User: The target is a bacterial DUF5615 domain-containing protein: MRIILDENVDRRLKRGFAEEYEVVTVAEVGWAGKKDGELLRLAEKDFDALVSTDRGIPHQQNLSRFDLAVVLLRAKSNALEDLVPLMDEVNASLGSLEPGPVVRVPRGDR

The starting binder is this nanobody: QVQLQESGGGLVQAGGSLRLSCAASGRTDDIDSMGWFRQAPGKEREFVATITWSIGRSYYTDSVKGRFTISRDNAKNTVYLQMNSLKPDDTAVYYCAALALDDDDDSSNYGQYYWGQGTQVTVSS

Structure prediction before any mutation:
Amino acid sequence: MRIILDENVDRRLKRGFAEEYEVVTVAEVGWAGKKDGELLRLAEKDFDALVSTDRGIPHQQNLSRFDLAVVLLRAKSNALEDLVPLMDEVNASLGSLEPGPVVRVPRGDR
Amino acid sequence: QVQLQESGGGLVQAGGSLRLSCAASGRTDDIDSMGWFRQAPGKEREFVATITWSIGRSYYTDSVKGRFTISRDNAKNTVYLQMNSLKPDDTAVYYCAALALDDDDDSSNYGQYYWGQGTQVTVSS
Repeated sequence: MRIILDENVDRRLKRGFAEEYEVVTVAEVGWAGKKDGELLRLAEKDFDALVSTDRGIPHQQNLSRFDLAVVLLRAKSNALEDLVPLMDEVNASLGSLEPGPVVRVPRGDR
Repeated sequence: QVQLQESGGGLVQAGGSLRLSCAASGRTDDIDSMGWFRQAPGKEREFVATITWSIGRSYYTDSVKGRFTISRDNAKNTVYLQMNSLKPDDTAVYYCAALALDDDDDSSNYGQYYWGQGTQVTVSS
């Protein structure tokens, strides 16, 4: 499974992913500064999932048109220490991806 | 700090080939990826190709897939862009880019792009 981390995700979060996942960042692939629509079009070609903290993506884009899962991290901040606790649930969600464009972590009522 | 030196640009007829080289120097231990962007007159700089250091995977813009190949020499912190089947639309200044940590910036979590000076590629019909 190939995963791309959005520009706003701390690149050190890569180490929290399960070893079987290939994880890179938007910056590593040369796509820094791309607007969300263009990023999604580029990413769907080479990746299975985009991981982001940008809660606006589902409101700004019709995600159902992309062959790409979007995992939204809902932490109190973008700081690494606030993202790391989410990684067990992120890895579980990636291992059981269901039909549908958006997975929120933590889920629902948290 | 990372410094990038491109070479290999020039004038070539359509259908021809060129090989660009980019050597990184300075603080090269923290390079995450290297690649190529290009800028034609009156246009914005556009992504061409990258190769990641961690997994060695390459990514290409659609218009160059199957014609261009990016490769890396790990021992020399050097990347190459082999450009085959060149078209007039490939005419541009080609810039080497590297994503690396900035040693003066606590924002190292995201890295910073470093850029070469560019090398002109001109494809005549």

Where does it sit?

Reply: It covers the target's V24 to A32, including the helical A27, E28 and V29, and CDR3 also reaches the target's N8 to R12. Numbering is sequential along each chain, not by an antibody scheme. Every structure and effect on binding here is a computed estimate, presumably reasonable but not measured.

User: Each round builds on the best design so far, the parent. What does D32P/L101Y/N109Y do?

Reply: The modelled interface improves, and this becomes the parent. In CDR1, P32 gives up a salt bridge to target R11 but stays against target E28. In CDR3, Y101 rests on target R11 as leucine did, while Y109 loses asparagine's hydrogen bonds to target D10, R11 and R12. Lost contacts hardly explain a gain, though proline may help by stiffening its loop.

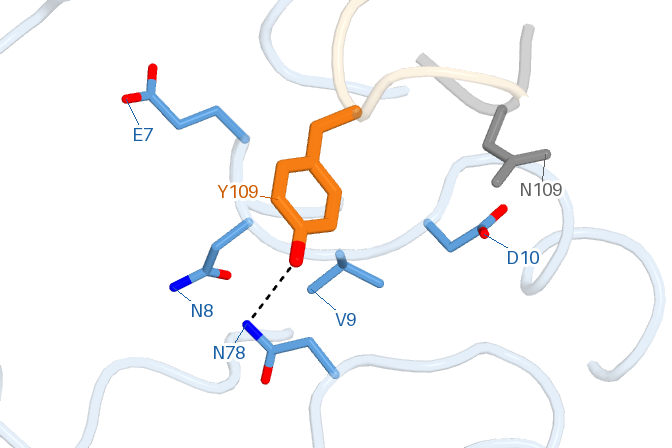
N109Y near target N8, V9 and D10, with the old binder laid onto the new pose, the old side chain gray, the new one orange and target residues blue. Only one of the repeated predictions is pictured each time, with dashes for its possible hydrogen bonds; the text follows the consensus of the predictions, so the two can differ.

User: What about L99W/Y109V?

Reply: The prediction is about level, so the parent stays. W99 in CDR3 covers target A27 and E28 just as leucine does, and V109 settles against target N8 and V9, where tyrosine only skims the surface. Neither the added bulk nor the closer fit shows an advantage in this pairing.

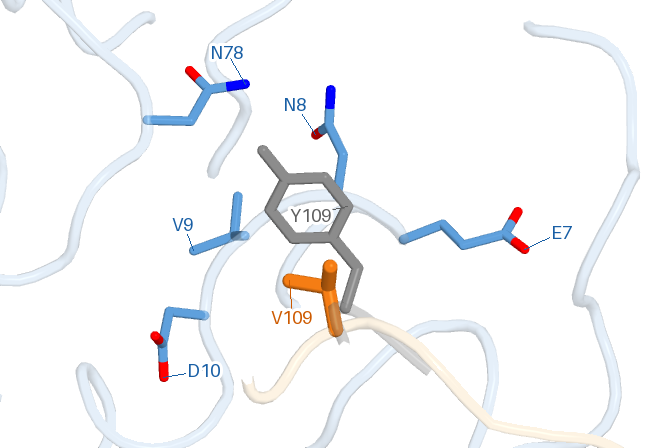
Y109V beside target N8, V9 and D10.

User: And I55P/Y101H?

Reply: The modelled interface holds steady, and the parent is kept. P55 in CDR2 preserves isoleucine's contacts with target E22 and V24. H101 still lies against target R11 and adds a hydrogen bond to it, without evident net benefit.

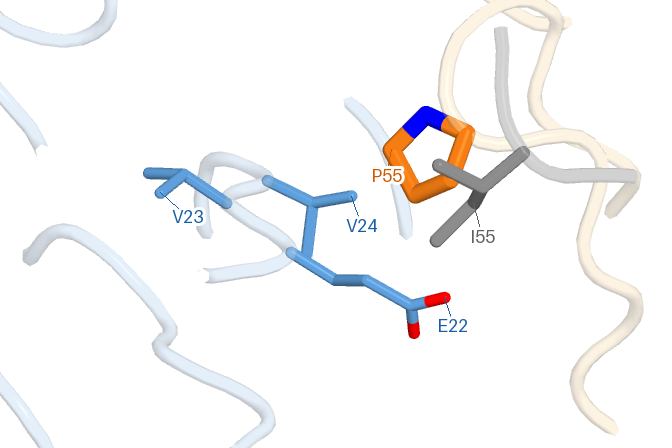
I55P beside target E22, V23 and V24.

User: How does Y101L/Y109N fare?

Reply: It roughly ties in the prediction and is not adopted. L101 keeps the contact with target R11, and N109 only grazes target D10 and R11. This variant differs from the start by D32P alone, so the proline appears to account for the first round's gain.

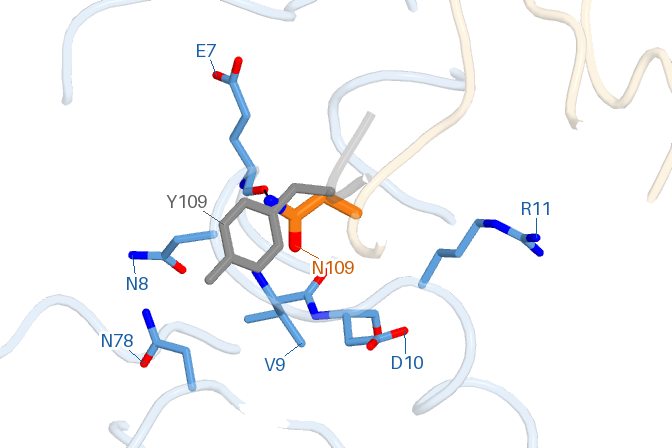
Y109N near target V9, D10 and R11.

User: What happens with L99I/S107T/Y113K?

Reply: The modelled interface deteriorates sharply, so the parent stands. Among these CDR3 replacements, I99 retains its contacts with target A27 and E28, and position 107 has no stable contact before or after. Y113 lies on target A27 and A32 and hydrogen-bonds to the A27 backbone, whereas lysine merely brushes A32. That makes Y113K a suspect, though this round does not isolate it.

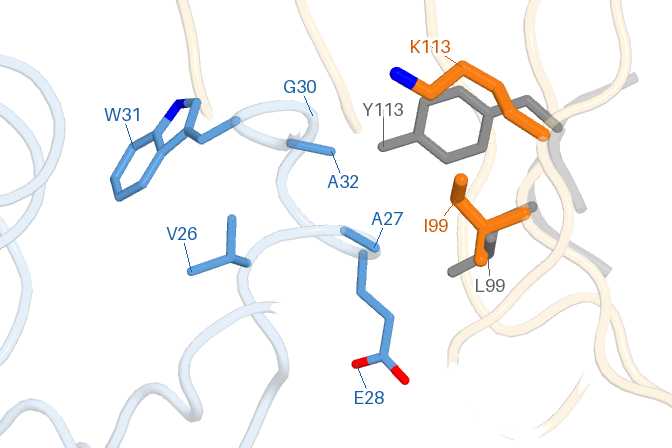
Y113K and L99I near target A27, E28 and A32.

User: What of Y59P/Y113N?

Reply: It comes out far behind in the prediction and is dropped. The variant cannot be placed reliably on the target, so its contacts are unknown. The parent's Y59, in CDR2, lies across target V29, D46 and F47. Proline removes that aromatic surface and may distort the backbone, but the replacement at 113 could also contribute.

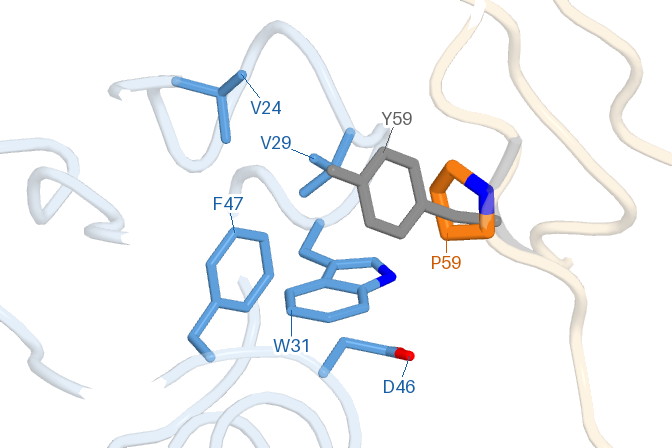
Y59P near target V29, D46 and F47, with the variant laid onto the earlier design's pose.

User: And L99I/S107G?

Reply: Little changes in the prediction, and the parent remains. I99 again sits on target A27 and E28, and G107 makes no lasting contact. Since isoleucine is tolerated here, Y113K looks more likely to have caused the fifth round's loss.

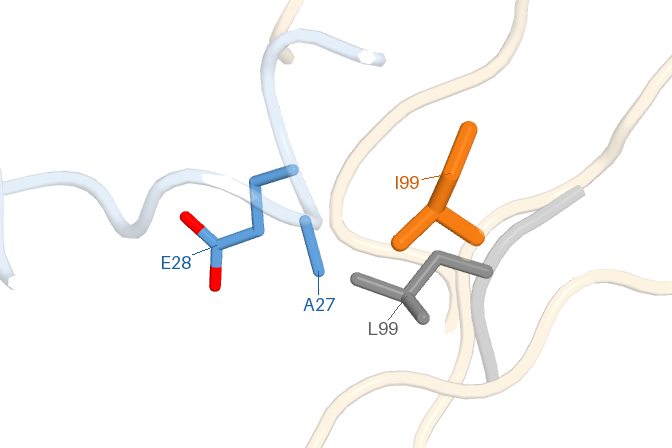
L99I against target A27 and E28.

User: What does I55T/Y110K give?

Reply: This pair comes out ahead in the prediction and is carried forward. T55 keeps touching target E22 but leaves target V24, and K110 in CDR3 touches target E7 more lightly than tyrosine did. Elsewhere, binder R57 gains packing against target E22, and binder Y113 hydrogen-bonds to the backbone of target A32. A small polar group and a positive charge may suit these acidic neighbours, but neither replacement can be credited alone.

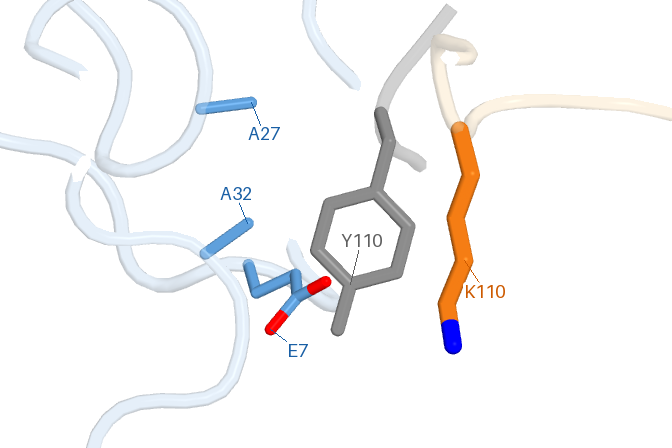
Y110K with target E7, A27 and A32.

User: How about R57K/L99Y?

Reply: The modelled interface deteriorates, and both are discarded. R57 in CDR2 forms a salt bridge with target E22 and packs against both it and target R2. The shorter lysine loses those contacts while remaining near R2's positive charge. Y99 keeps leucine's contacts with target A27 and E28, so the lysine is the likelier cause, although some contacts elsewhere also disappear.

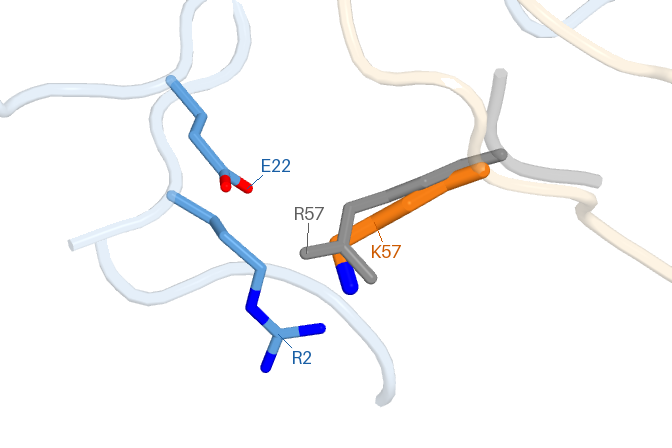
R57K beside target R2 and E22.

User: What comes of T52I/A100Q?

Reply: The modelled interface improves, giving a new parent. In CDR2, threonine touched only target E28, while I52 also reaches target V24, a natural partner for a hydrophobic side chain. Position 100 in CDR3 has no stable target contact either way, but its neighbour Y101 gains a hydrogen bond to target E28. The added packing plausibly helps, though glutamine could act through loop shape.

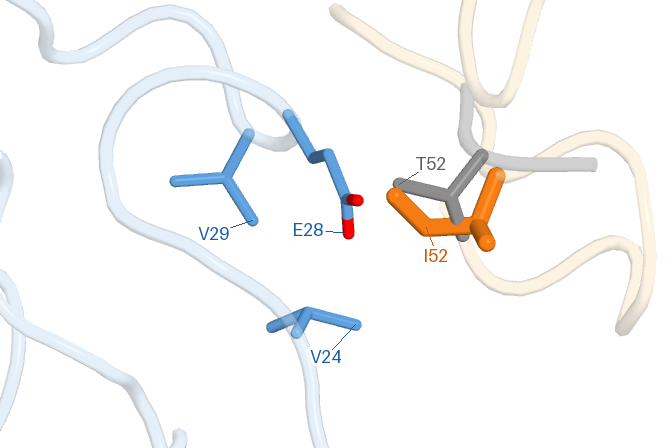
T52I among target V24, E28 and V29.

User: And D106S/Y109N/Y113W?

Reply: In the prediction it comes out behind, so the parent is retained. S106 in CDR3 loses aspartate's salt bridge to target R12. N109 trades contact with target D10 for hydrogen bonds to the backbone of target E7 and V9. The bulkier W113 loses the hydrogen bond to target A27 and makes only glancing contact, while binder F37 leaves target G30. Tryptophan may fit poorly, but the effects cannot be separated here.

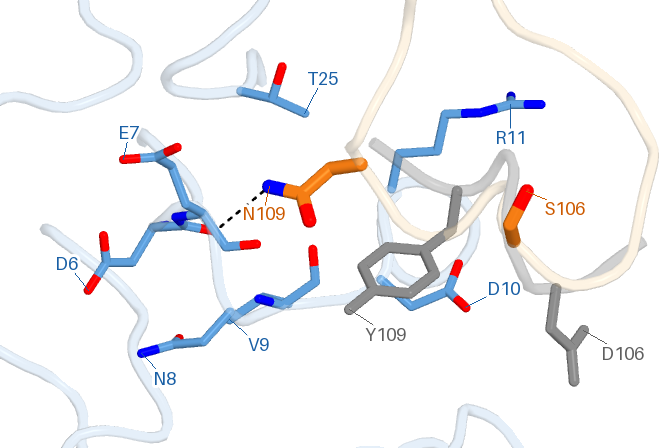
Y109N and D106S with target E7, V9, D10 and R11.

User: What does Y101S/Y109W do?

Reply: The modelled interface deteriorates, and the parent stays. S101 hydrogen-bonds to target R11 but loses tyrosine's bond to target E28, while position 109 shifts from target D10 to N8 and V9. Leucine and histidine appear tolerated at 101, so serine may simply be too small, or the tryptophan may be responsible.

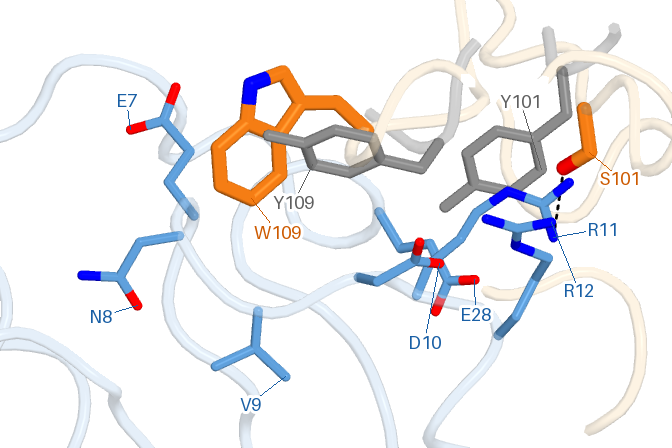
Y109W and Y101S near target N8, V9, R11 and E28.

User: How does T50I/I52D/L99F turn out?

Reply: It falls far behind in the prediction and is set aside. I50 in CDR2 touches target V29 and G30 but lacks the hydroxyl with which threonine can bond to the V29 backbone. D52 gives up the packing on target V24 and puts a negative charge beside target E28. F99 keeps leucine's contacts, so the CDR2 replacements are the more plausible culprits.

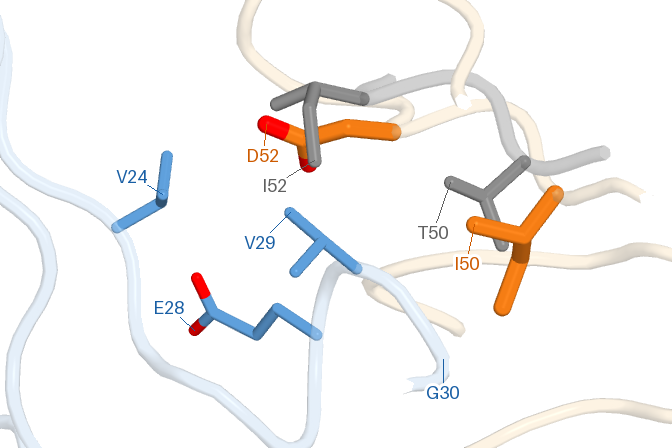
T50I and I52D against target V24, E28, V29 and G30.

User: What about D106S/Y113E?

Reply: The prediction is essentially unchanged, and so is the parent. The salt bridge to target R12 goes, and E113 loses the contacts with target A27, only brushing target A32. The contacts do not explain this tolerance. It suggests that the earlier losses involving 113 reflect what was introduced, perhaps lysine's charge or tryptophan's bulk, more than the removal of tyrosine.

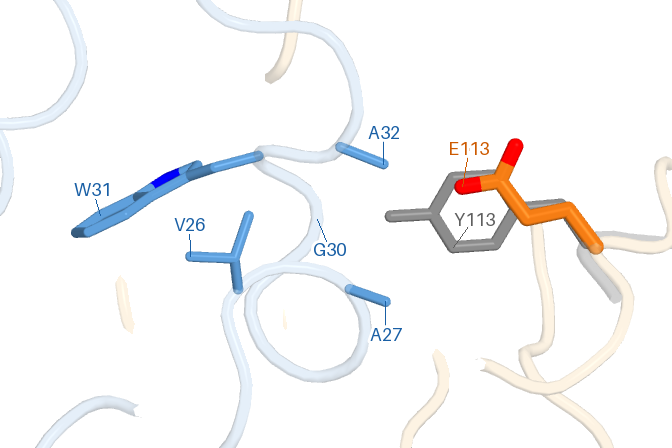
Y113E near target A27, G30 and A32.

User: And S33A/I52K?

Reply: The modelled interface deteriorates greatly, and neither is kept. A33 in CDR1 loses serine's hydrogen bond to the backbone of target E28. K52 forms a salt bridge with that glutamate but also approaches the positive target K14, and binder F37, Y101 and Y113 each lose contact. With both charges nearby, position 52 may suit neither, although the missing serine hydroxyl could matter as much.

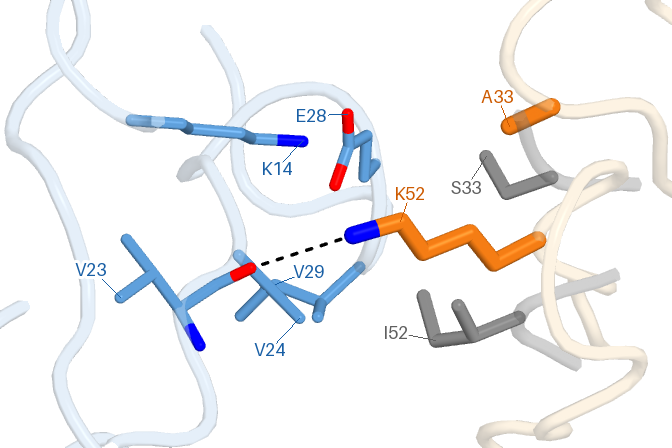
I52K and S33A near target K14, V24 and E28.

User: What happens with I52V/Y59L?

Reply: It comes out behind in the prediction, leaving the parent in place. V52 still touches target V24 and E28, and L59 keeps tyrosine's partners while adding target W31. However, binder T50 shifts its hydrogen bond from the backbone of target V29 to that of E28. Binder R57 also stops packing against target E22, and binder Y101 loses its bond to target E28. The smaller side chains may let the nanobody settle less favorably.

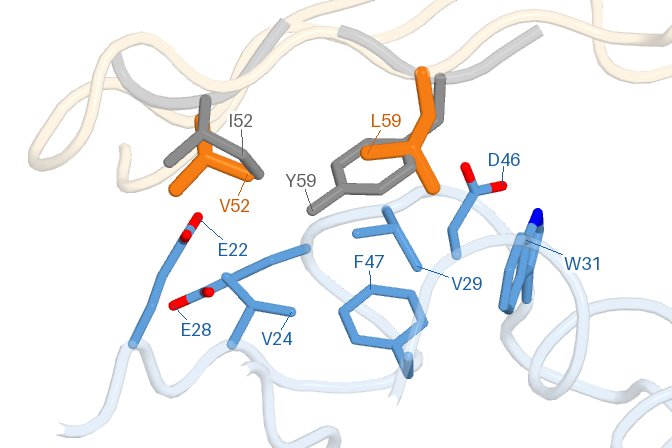
Y59L and I52V with target V24, V29, W31, D46 and F47.

User: Which design is best overall?

Reply: The one carrying D32P/T52I/I55T/A100Q/L101Y/N109Y/Y110K comes out far ahead of the start in the prediction, with a confidently modelled interface.

Its sequence is: QVQLQESGGGLVQAGGSLRLSCAASGRTDDIPSMGWFRQAPGKEREFVATIIWSTGRSYYTDSVKGRFTISRDNAKNTVYLQMNSLKPDDTAVYYCAALQYDDDDDSSYKGQYYWGQGTQVTVSS

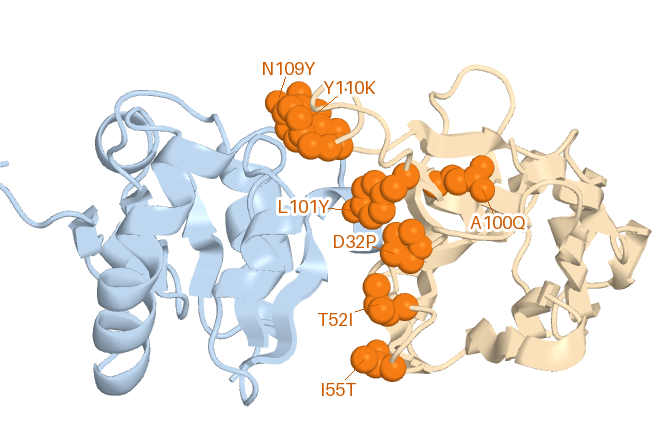
The whole final complex, with the target pale blue, the binder pale orange and side chains that differ from the start as orange spheres.

User: What does this target want from a binder?

Reply: The predictions favor close packing around the target's A27 to W31. Binder S33 and T50 offer small hydroxyl groups to the backbone there, while framework F37 and F47 cover target G30. The favored binder has proline at 32, hydrophobic isoleucine at 52, arginine at 57 to reach target E22, and tyrosine at 59 across target V29, D46 and F47. Binder T55 and K110 are favored as a pair.

Binder position 99 accepts several hydrophobic side chains, 101 accepts medium or large ones, and 109 is fairly permissive. The predictions argue against either charge at 52, removing the hydroxyls at 33 and 50, shortening 57 or 59, and placing lysine or tryptophan at 113. These cautions are inferences, since each comes from replacements made together.